Shaping a minibinder against a bacterial GNAT family protein

A helix-borne glutamate, flanked by tyrosine and leucine, marked the site on this bacterial GNAT family protein. No binder described here was ever made or assayed; all structures and binding outcomes were computed.

Target sequence: MENVLKGKHIGFSHFREEYIEHIAKQQWDNELLRHLSWDALHPWGLEEWKDFTINKGEDDRFLFAILENTTEEFIGWVSLSDVQLKNRGANLGIAILQKEQRGQGYGFEAVSLICKFAFYELGLHKIRLAVNSNNQKAIHVYEKVGFKKEGIDREALFQDGQWLGIYNYGILQKEWLQMIKAES

Starting binder: EIWERQLLYPRFRYIKDKNGRDYMLFIFLVRERNEDGDIFYNFMIRLFDERGNQVFFFPYRFS

A model of the two together, with the target as the first chain:
């Protein structure tokens, strides 16, 4: 039986404490991590990151570390949050930390793998996400996977002395399933 | 062929064995509807080690 947490080059794993320290150490210099601190006046410390990664037995949130399959190097994380059974929706969060490994397609593979998990393993109806308007690399990945733009919260984020929009994207189970059929 | 899937029961837990090793436990019940309108239920228990390797899988499909 195939492992639902493993893709071709990357896989999802337990979020270990050593990864938290890695994130906290690098976040001042990591543009992507600054995009993730929407409400913070400053980068998160170790306690905020520890709180983010704790699984408290809640059933409406899935959080995984992303590891490279061969080296087991920590690449980033992925989450499904606010998972709802009635409306069958969830919010996608993902971060791929900038390293010499950028440009190897890990973002596309990670988003594709979590969509397969959400639609196939969990049977969700819709996955949605929000992304900073200036994060063109992430936007390109989402659109390549098949996410569709649904709106913009204009000038909703103040970052680096500028007002940015927040783009809202979504993808439906039916759209994902049709894409899989078309690829066979 | 599956036309629709719906999560009925999610359970996701970080757990430890007797030696303190970390695992991820999934217990899911998912309803499937095929093209002909037939409904099937998939009950699944999956256990993964801390690196995401699957170490236990119990599938049970019923209608």

The 63-residue binder laid its strands across the site. Its Phe12, Phe26 and Phe28 covered a patch including target Phe62, Phe64 and Phe117, while its Arg46 paired with that glutamate, Glu121. Each round altered the best design so far, called the parent.

In round 1, E1K+Y14R sharply decreased predicted affinity relative to the parent. Binder Glu1 had formed a salt bridge with target Lys181, and binder Tyr14 had rested against target His14 and Asn55 while hydrogen-bonding to the Leu63 backbone. The variant could not be placed reliably, so charge repulsion and lost aromatic packing were only plausible causes.

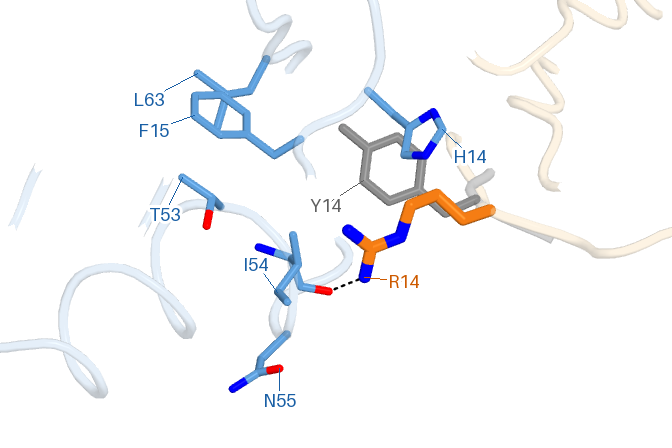
Y14R, with the old side chain gray, the new one orange, and target residues including His14, Asn55 and Leu63 blue. Here and below, any dashes link polar atoms that lie close in one sampled model; a bond that most other predictions lack is treated as absent in the text.

I'd call I2M+N53Q, in round 2, neutral for predicted binding. Both swaps lay in loops. The methionine met target Lys174, where isoleucine had grazed Leu177, and the glutamine stayed as marginal to target Asn3 and Lys6 as the asparagine had been. The parent was retained.

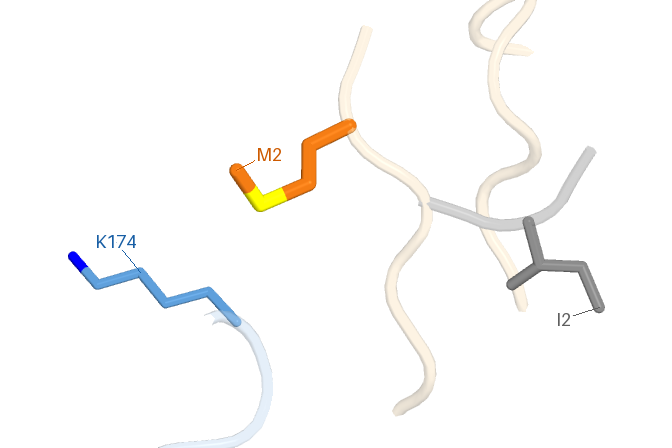
I2M beside target Lys174, with the old binder laid onto the new pose.

With M44E+R51D in round 3, modelled recognition of the target was poorer than the parent's. Binder Met44 had skirted target Glu121, and binder Arg51 had paired with target Glu72. No dependable pose emerged, but each swap probably brought one acid near another.

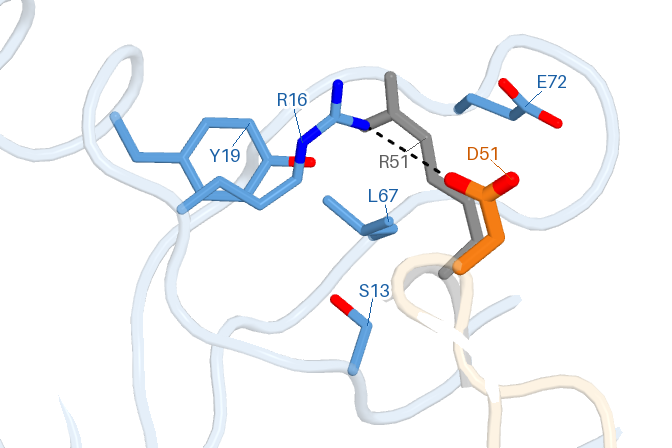
R51D with target Arg16, Tyr19 and Glu72.

Round 4's F26L+M44R matched the parent in predicted affinity and was set aside. On the second strand, leucine held target Phe117 but lost Leu5 and Phe64; on the third, arginine gained a salt bridge to target Glu121. Loss and gain may have cancelled.

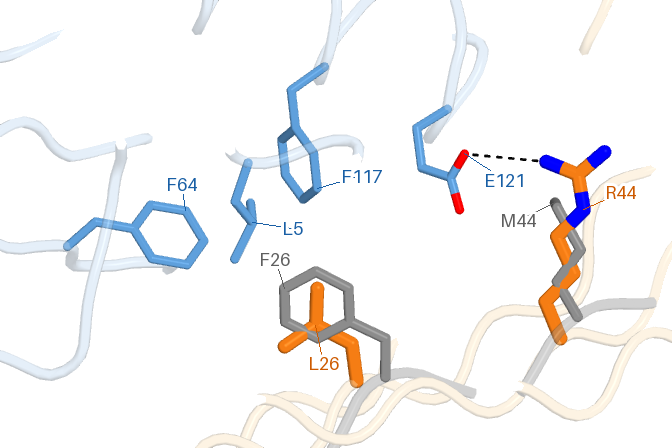
F26L+M44R with target Leu5, Phe64, Phe117 and Glu121.

P10F+V30R, in round 5, was a winner for predicted binding by a wide margin and became the parent. In the first strand, proline had touched target Asp59 and Leu85; phenylalanine also reached Asp60, Phe62 and Val83. In the second, a barely engaged valine gave way to an arginine that bonded to both the backbone and the carboxylate of target Glu121. Better hydrophobic filling and charge pairing could both have contributed.

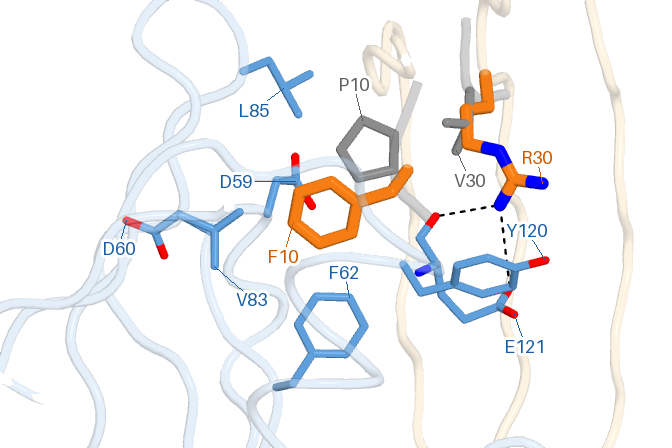
P10F+V30R with target Asp59, Phe62, Val83, Leu85 and Glu121.

In round 6's L8W+F48T variant, computed recognition was far poorer. Tryptophan, like the leucine before it, only brushed target Leu85, while threonine gave up most of phenylalanine's packing against target Leu5. The added bulk apparently bought nothing to offset that loss.

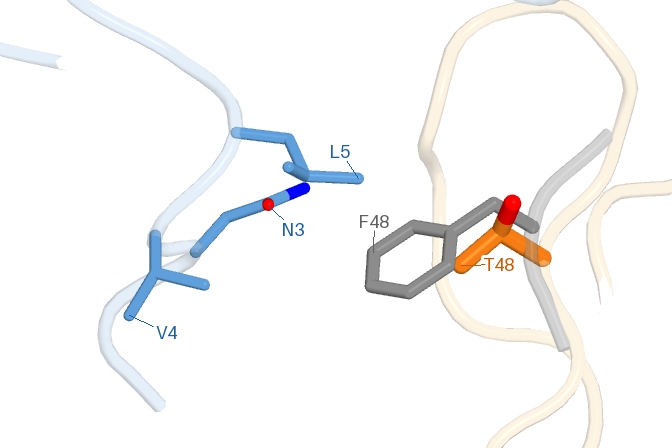
F48T with target Asn3, Val4 and Leu5.

Round 7's R46F+F57Y left predicted affinity about level, and the parent stayed. Binder position 46 traded its salt bridge to target Glu121 for packing on Met1, which either ring at binder position 57 also touched. The new nonpolar contact may have compensated for the lost charge pair.

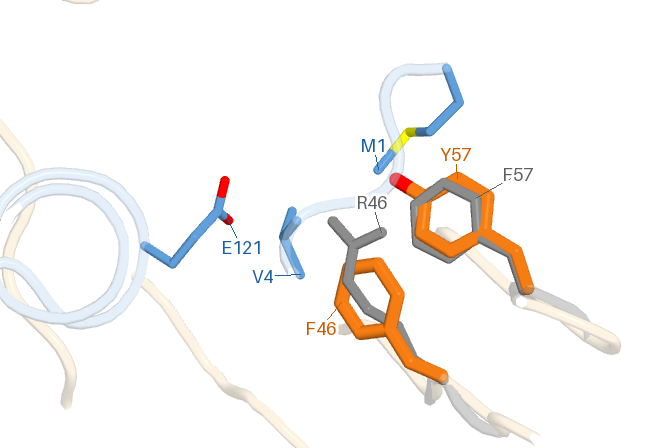
R46F+F57Y with target Met1, Val4 and Glu121.

I'd call R5I+R51M, in round 8, a loser for predicted binding. Binder Arg5 had lain against target Tyr120 and hydrogen-bonded to its backbone, whereas isoleucine simply touched Gly123. Methionine met target Leu67 and Glu72 but could not keep the salt bridge to the latter. Nonpolar packing seemed a poor exchange for these polar bonds.

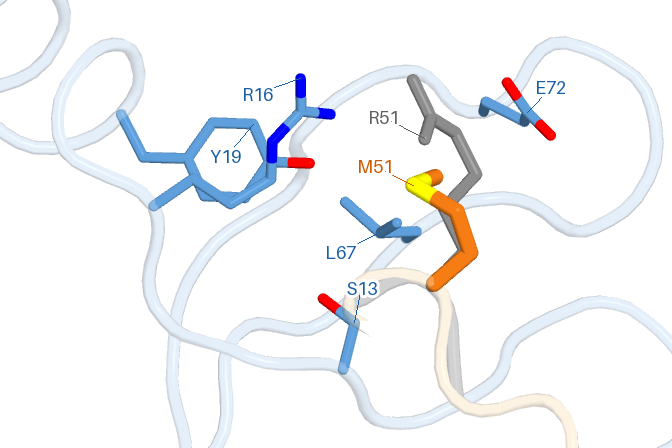
R51M with target Arg16, Leu67 and Glu72.

With Y9W+M44R in round 9, modelled recognition improved, and both swaps were kept. Either ring at binder position 9 only grazed target Leu85. Arginine, replacing a methionine with no lasting contact, joined binder Arg30 and Arg46 around target Glu121. That salt bridge was the likelier source of the gain, although it was not tested alone.

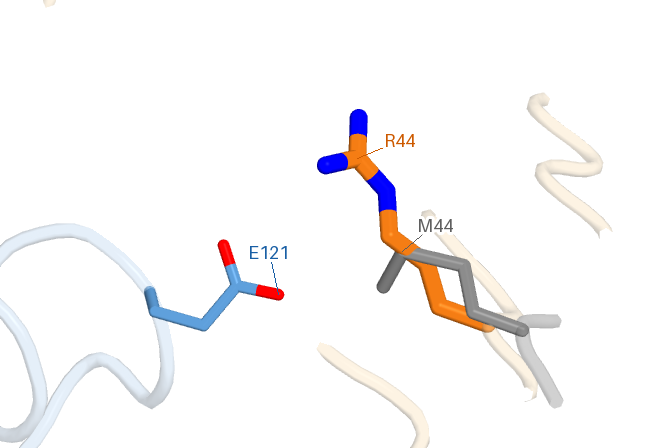
M44R beside target Glu121.

Round 10's F12I+R46Y roughly matched the parent's predicted affinity and was not adopted. Isoleucine kept target Phe62, lost Phe64 and made a backbone hydrogen bond to Asp59. Tyrosine still leaned on target Val4 and replaced the Glu121 salt bridge with a hydrogen bond, perhaps an adequate substitute.

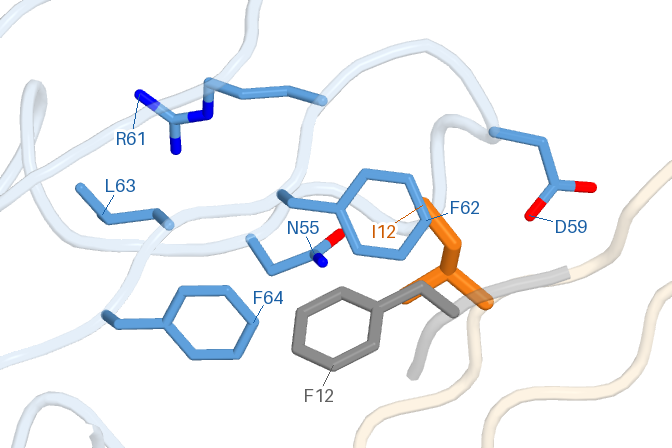
F12I with target Asp59, Phe62 and Phe64.

F26L+R30V, in round 11, was a heavy loser for predicted binding. Leucine let go of target Leu122, while valine touched that residue but forfeited arginine's bonds to Glu121. Since F26L had been tolerated in round 4, suspicion fell mainly on the loss of binder Arg30.

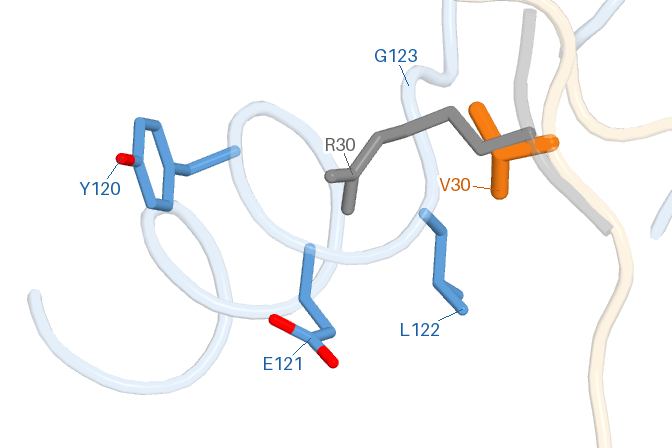
R30V with target Tyr120, Glu121 and Leu122.

In round 12's L8N+R46K variant, computed recognition was poorer. Binder position 8 remained at the fringe of target Leu85. Lysine preserved the salt bridge to target Glu121 but lost Val4, and binder Arg44 lost its own bridge. Charge alone may not have replaced arginine's reach, though asparagine could also have weakened the first strand.

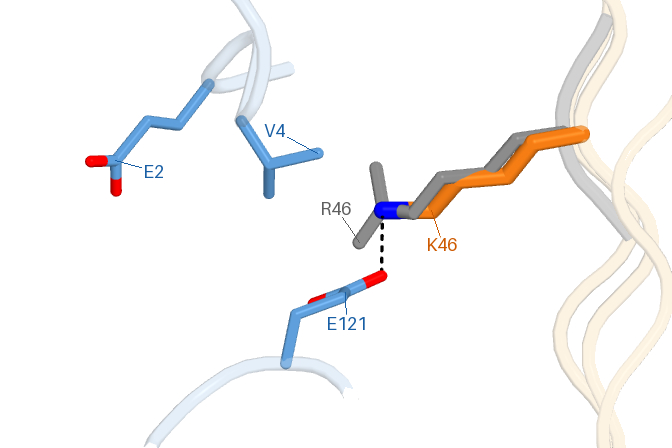
R46K with target Glu2, Val4 and Glu121.

Round 13's L8P+F10E greatly decreased predicted affinity. The variant had no trustworthy pose to inspect. Glutamate presumably suited neither the nonpolar target residues that binder Phe10 had covered nor the acidic Asp59 and Asp60 beside them. Proline, lacking a backbone amide hydrogen, may also have disrupted the strand.

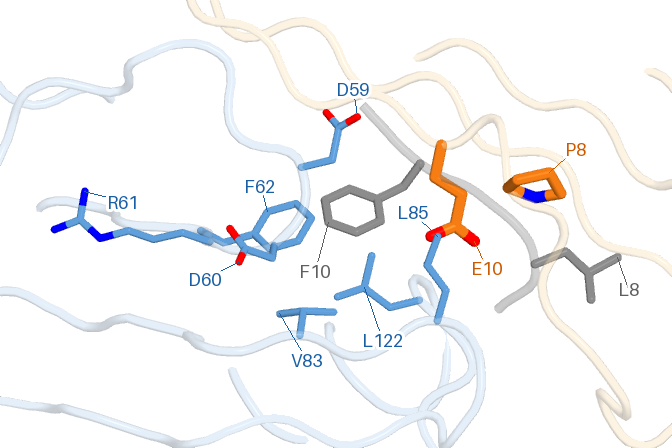
L8P+F10E with target Asp59, Asp60, Phe62 and Leu85.

I'd count R5M+F10W, in round 14, a loser for predicted binding. Methionine lost arginine's hold on target Tyr120, as isoleucine had, along with a backbone bond to Gln173. Tryptophan gained target Arg61 but left Leu85, suggesting that the larger ring sat differently. Either swap could have been responsible.

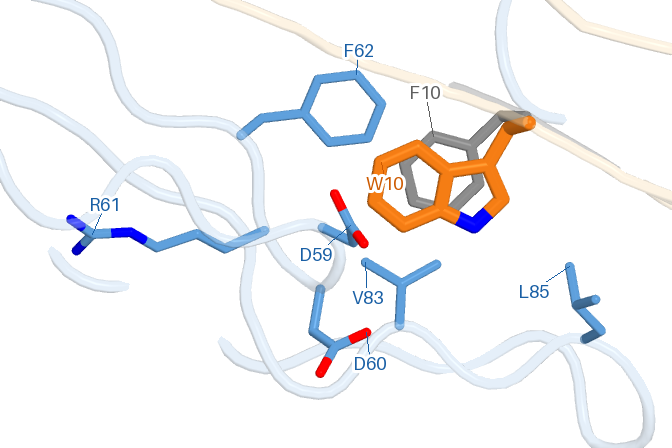
F10W with target Arg61, Phe62, Val83 and Leu85.

With R46I+G52Y in round 15, modelled recognition was far poorer. Tyrosine added packing on target Lys6, Phe12, Leu67 and their neighbours, but nearby binder Glu50 lost target His14 and Arg16. Isoleucine abandoned target Val4 and Glu121, and binder Arg44 again lost its bridge. New contacts in the loop apparently failed to repay those disturbed.

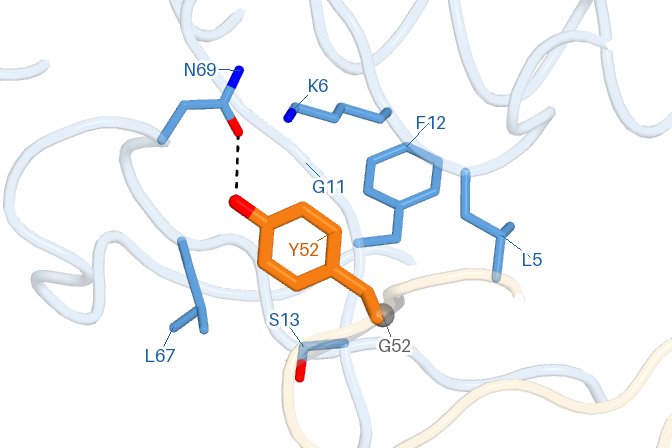
G52Y with target Lys6, Phe12, Leu67 and Asn69.

Round 16's E4N+R30N decreased predicted affinity. Binder Glu4 had scarcely touched target Gln173, so it had little contact to lose. Asparagine at binder position 30, short and uncharged, barely reached target Glu121 and Leu122, pointing again to the value of arginine there.

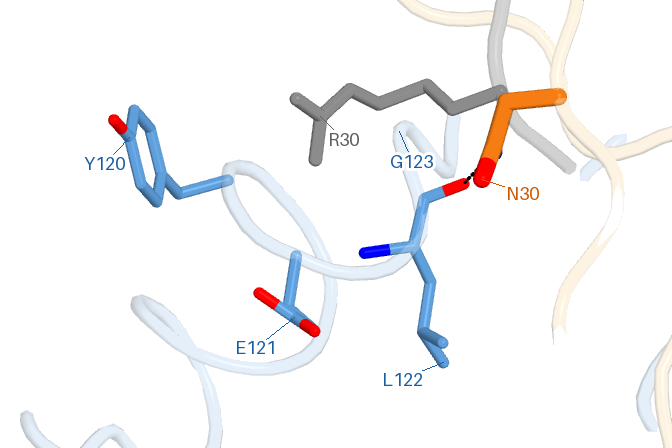
R30N with target Tyr120, Glu121 and Leu122.

I'd call F26L+R51Y, in round 17, a winner for predicted binding, and both swaps were kept. Binder Arg51 had paired with target Glu72 but sat near the like charge of target Arg16. Tyrosine hydrogen-bonded to Arg16 and still lay against Glu72, while leucine retained target Phe62 and Phe117. Easing repulsion while keeping both packing and a polar bond may have helped; the aspartate and methionine variants had also removed the positive charge, without a gain.

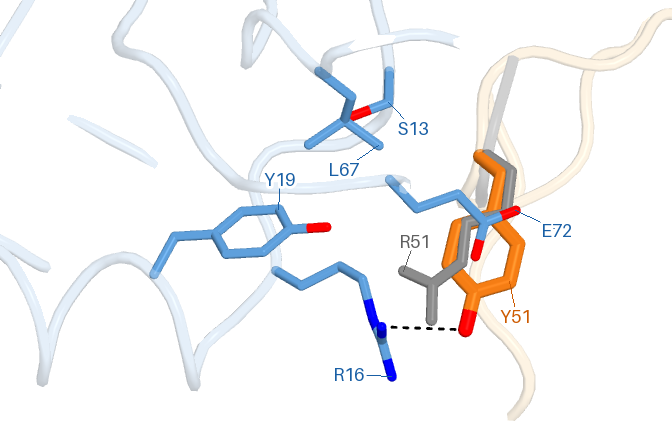
R51Y with target Arg16, Tyr19 and Glu72.

The best design thus carried Y9W+P10F+F26L+V30R+M44R+R51Y. It had a confidently modelled interface and was predicted to bind far better than the start.

Final binder: EIWERQLLWFRFRYIKDKNGRDYMLLIFLRRERNEDGDIFYNFRIRLFDEYGNQVFFFPYRFS

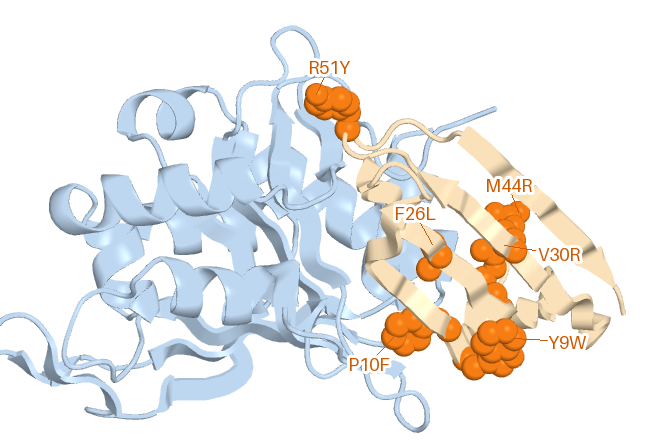
The whole final complex, with the target pale blue, the binder pale orange and side chains that differ from the start as orange spheres.

Because swaps came in pairs, lessons about single positions remained inferences. The predictions favored long, positive side chains around target Glu121, with arginine at binder positions 30 and 44. Binder position 46 accepted arginine or an aromatic ring, whereas variants with lysine or isoleucine fared worse. They also favored phenylalanine at binder position 10 against target Phe62, Val83 and Leu85, and tyrosine at binder position 51 between target Arg16 and Glu72.

Binder Arg5, Tyr14 and Phe48 appeared worth preserving for their contacts with target Tyr120, His14 and Leu5, respectively, while binder positions 12 and 26 tolerated smaller hydrophobic residues. The predictions disfavored acids facing the target's acidic residues, short side chains at binder position 30, and added bulk that came at the expense of established contacts.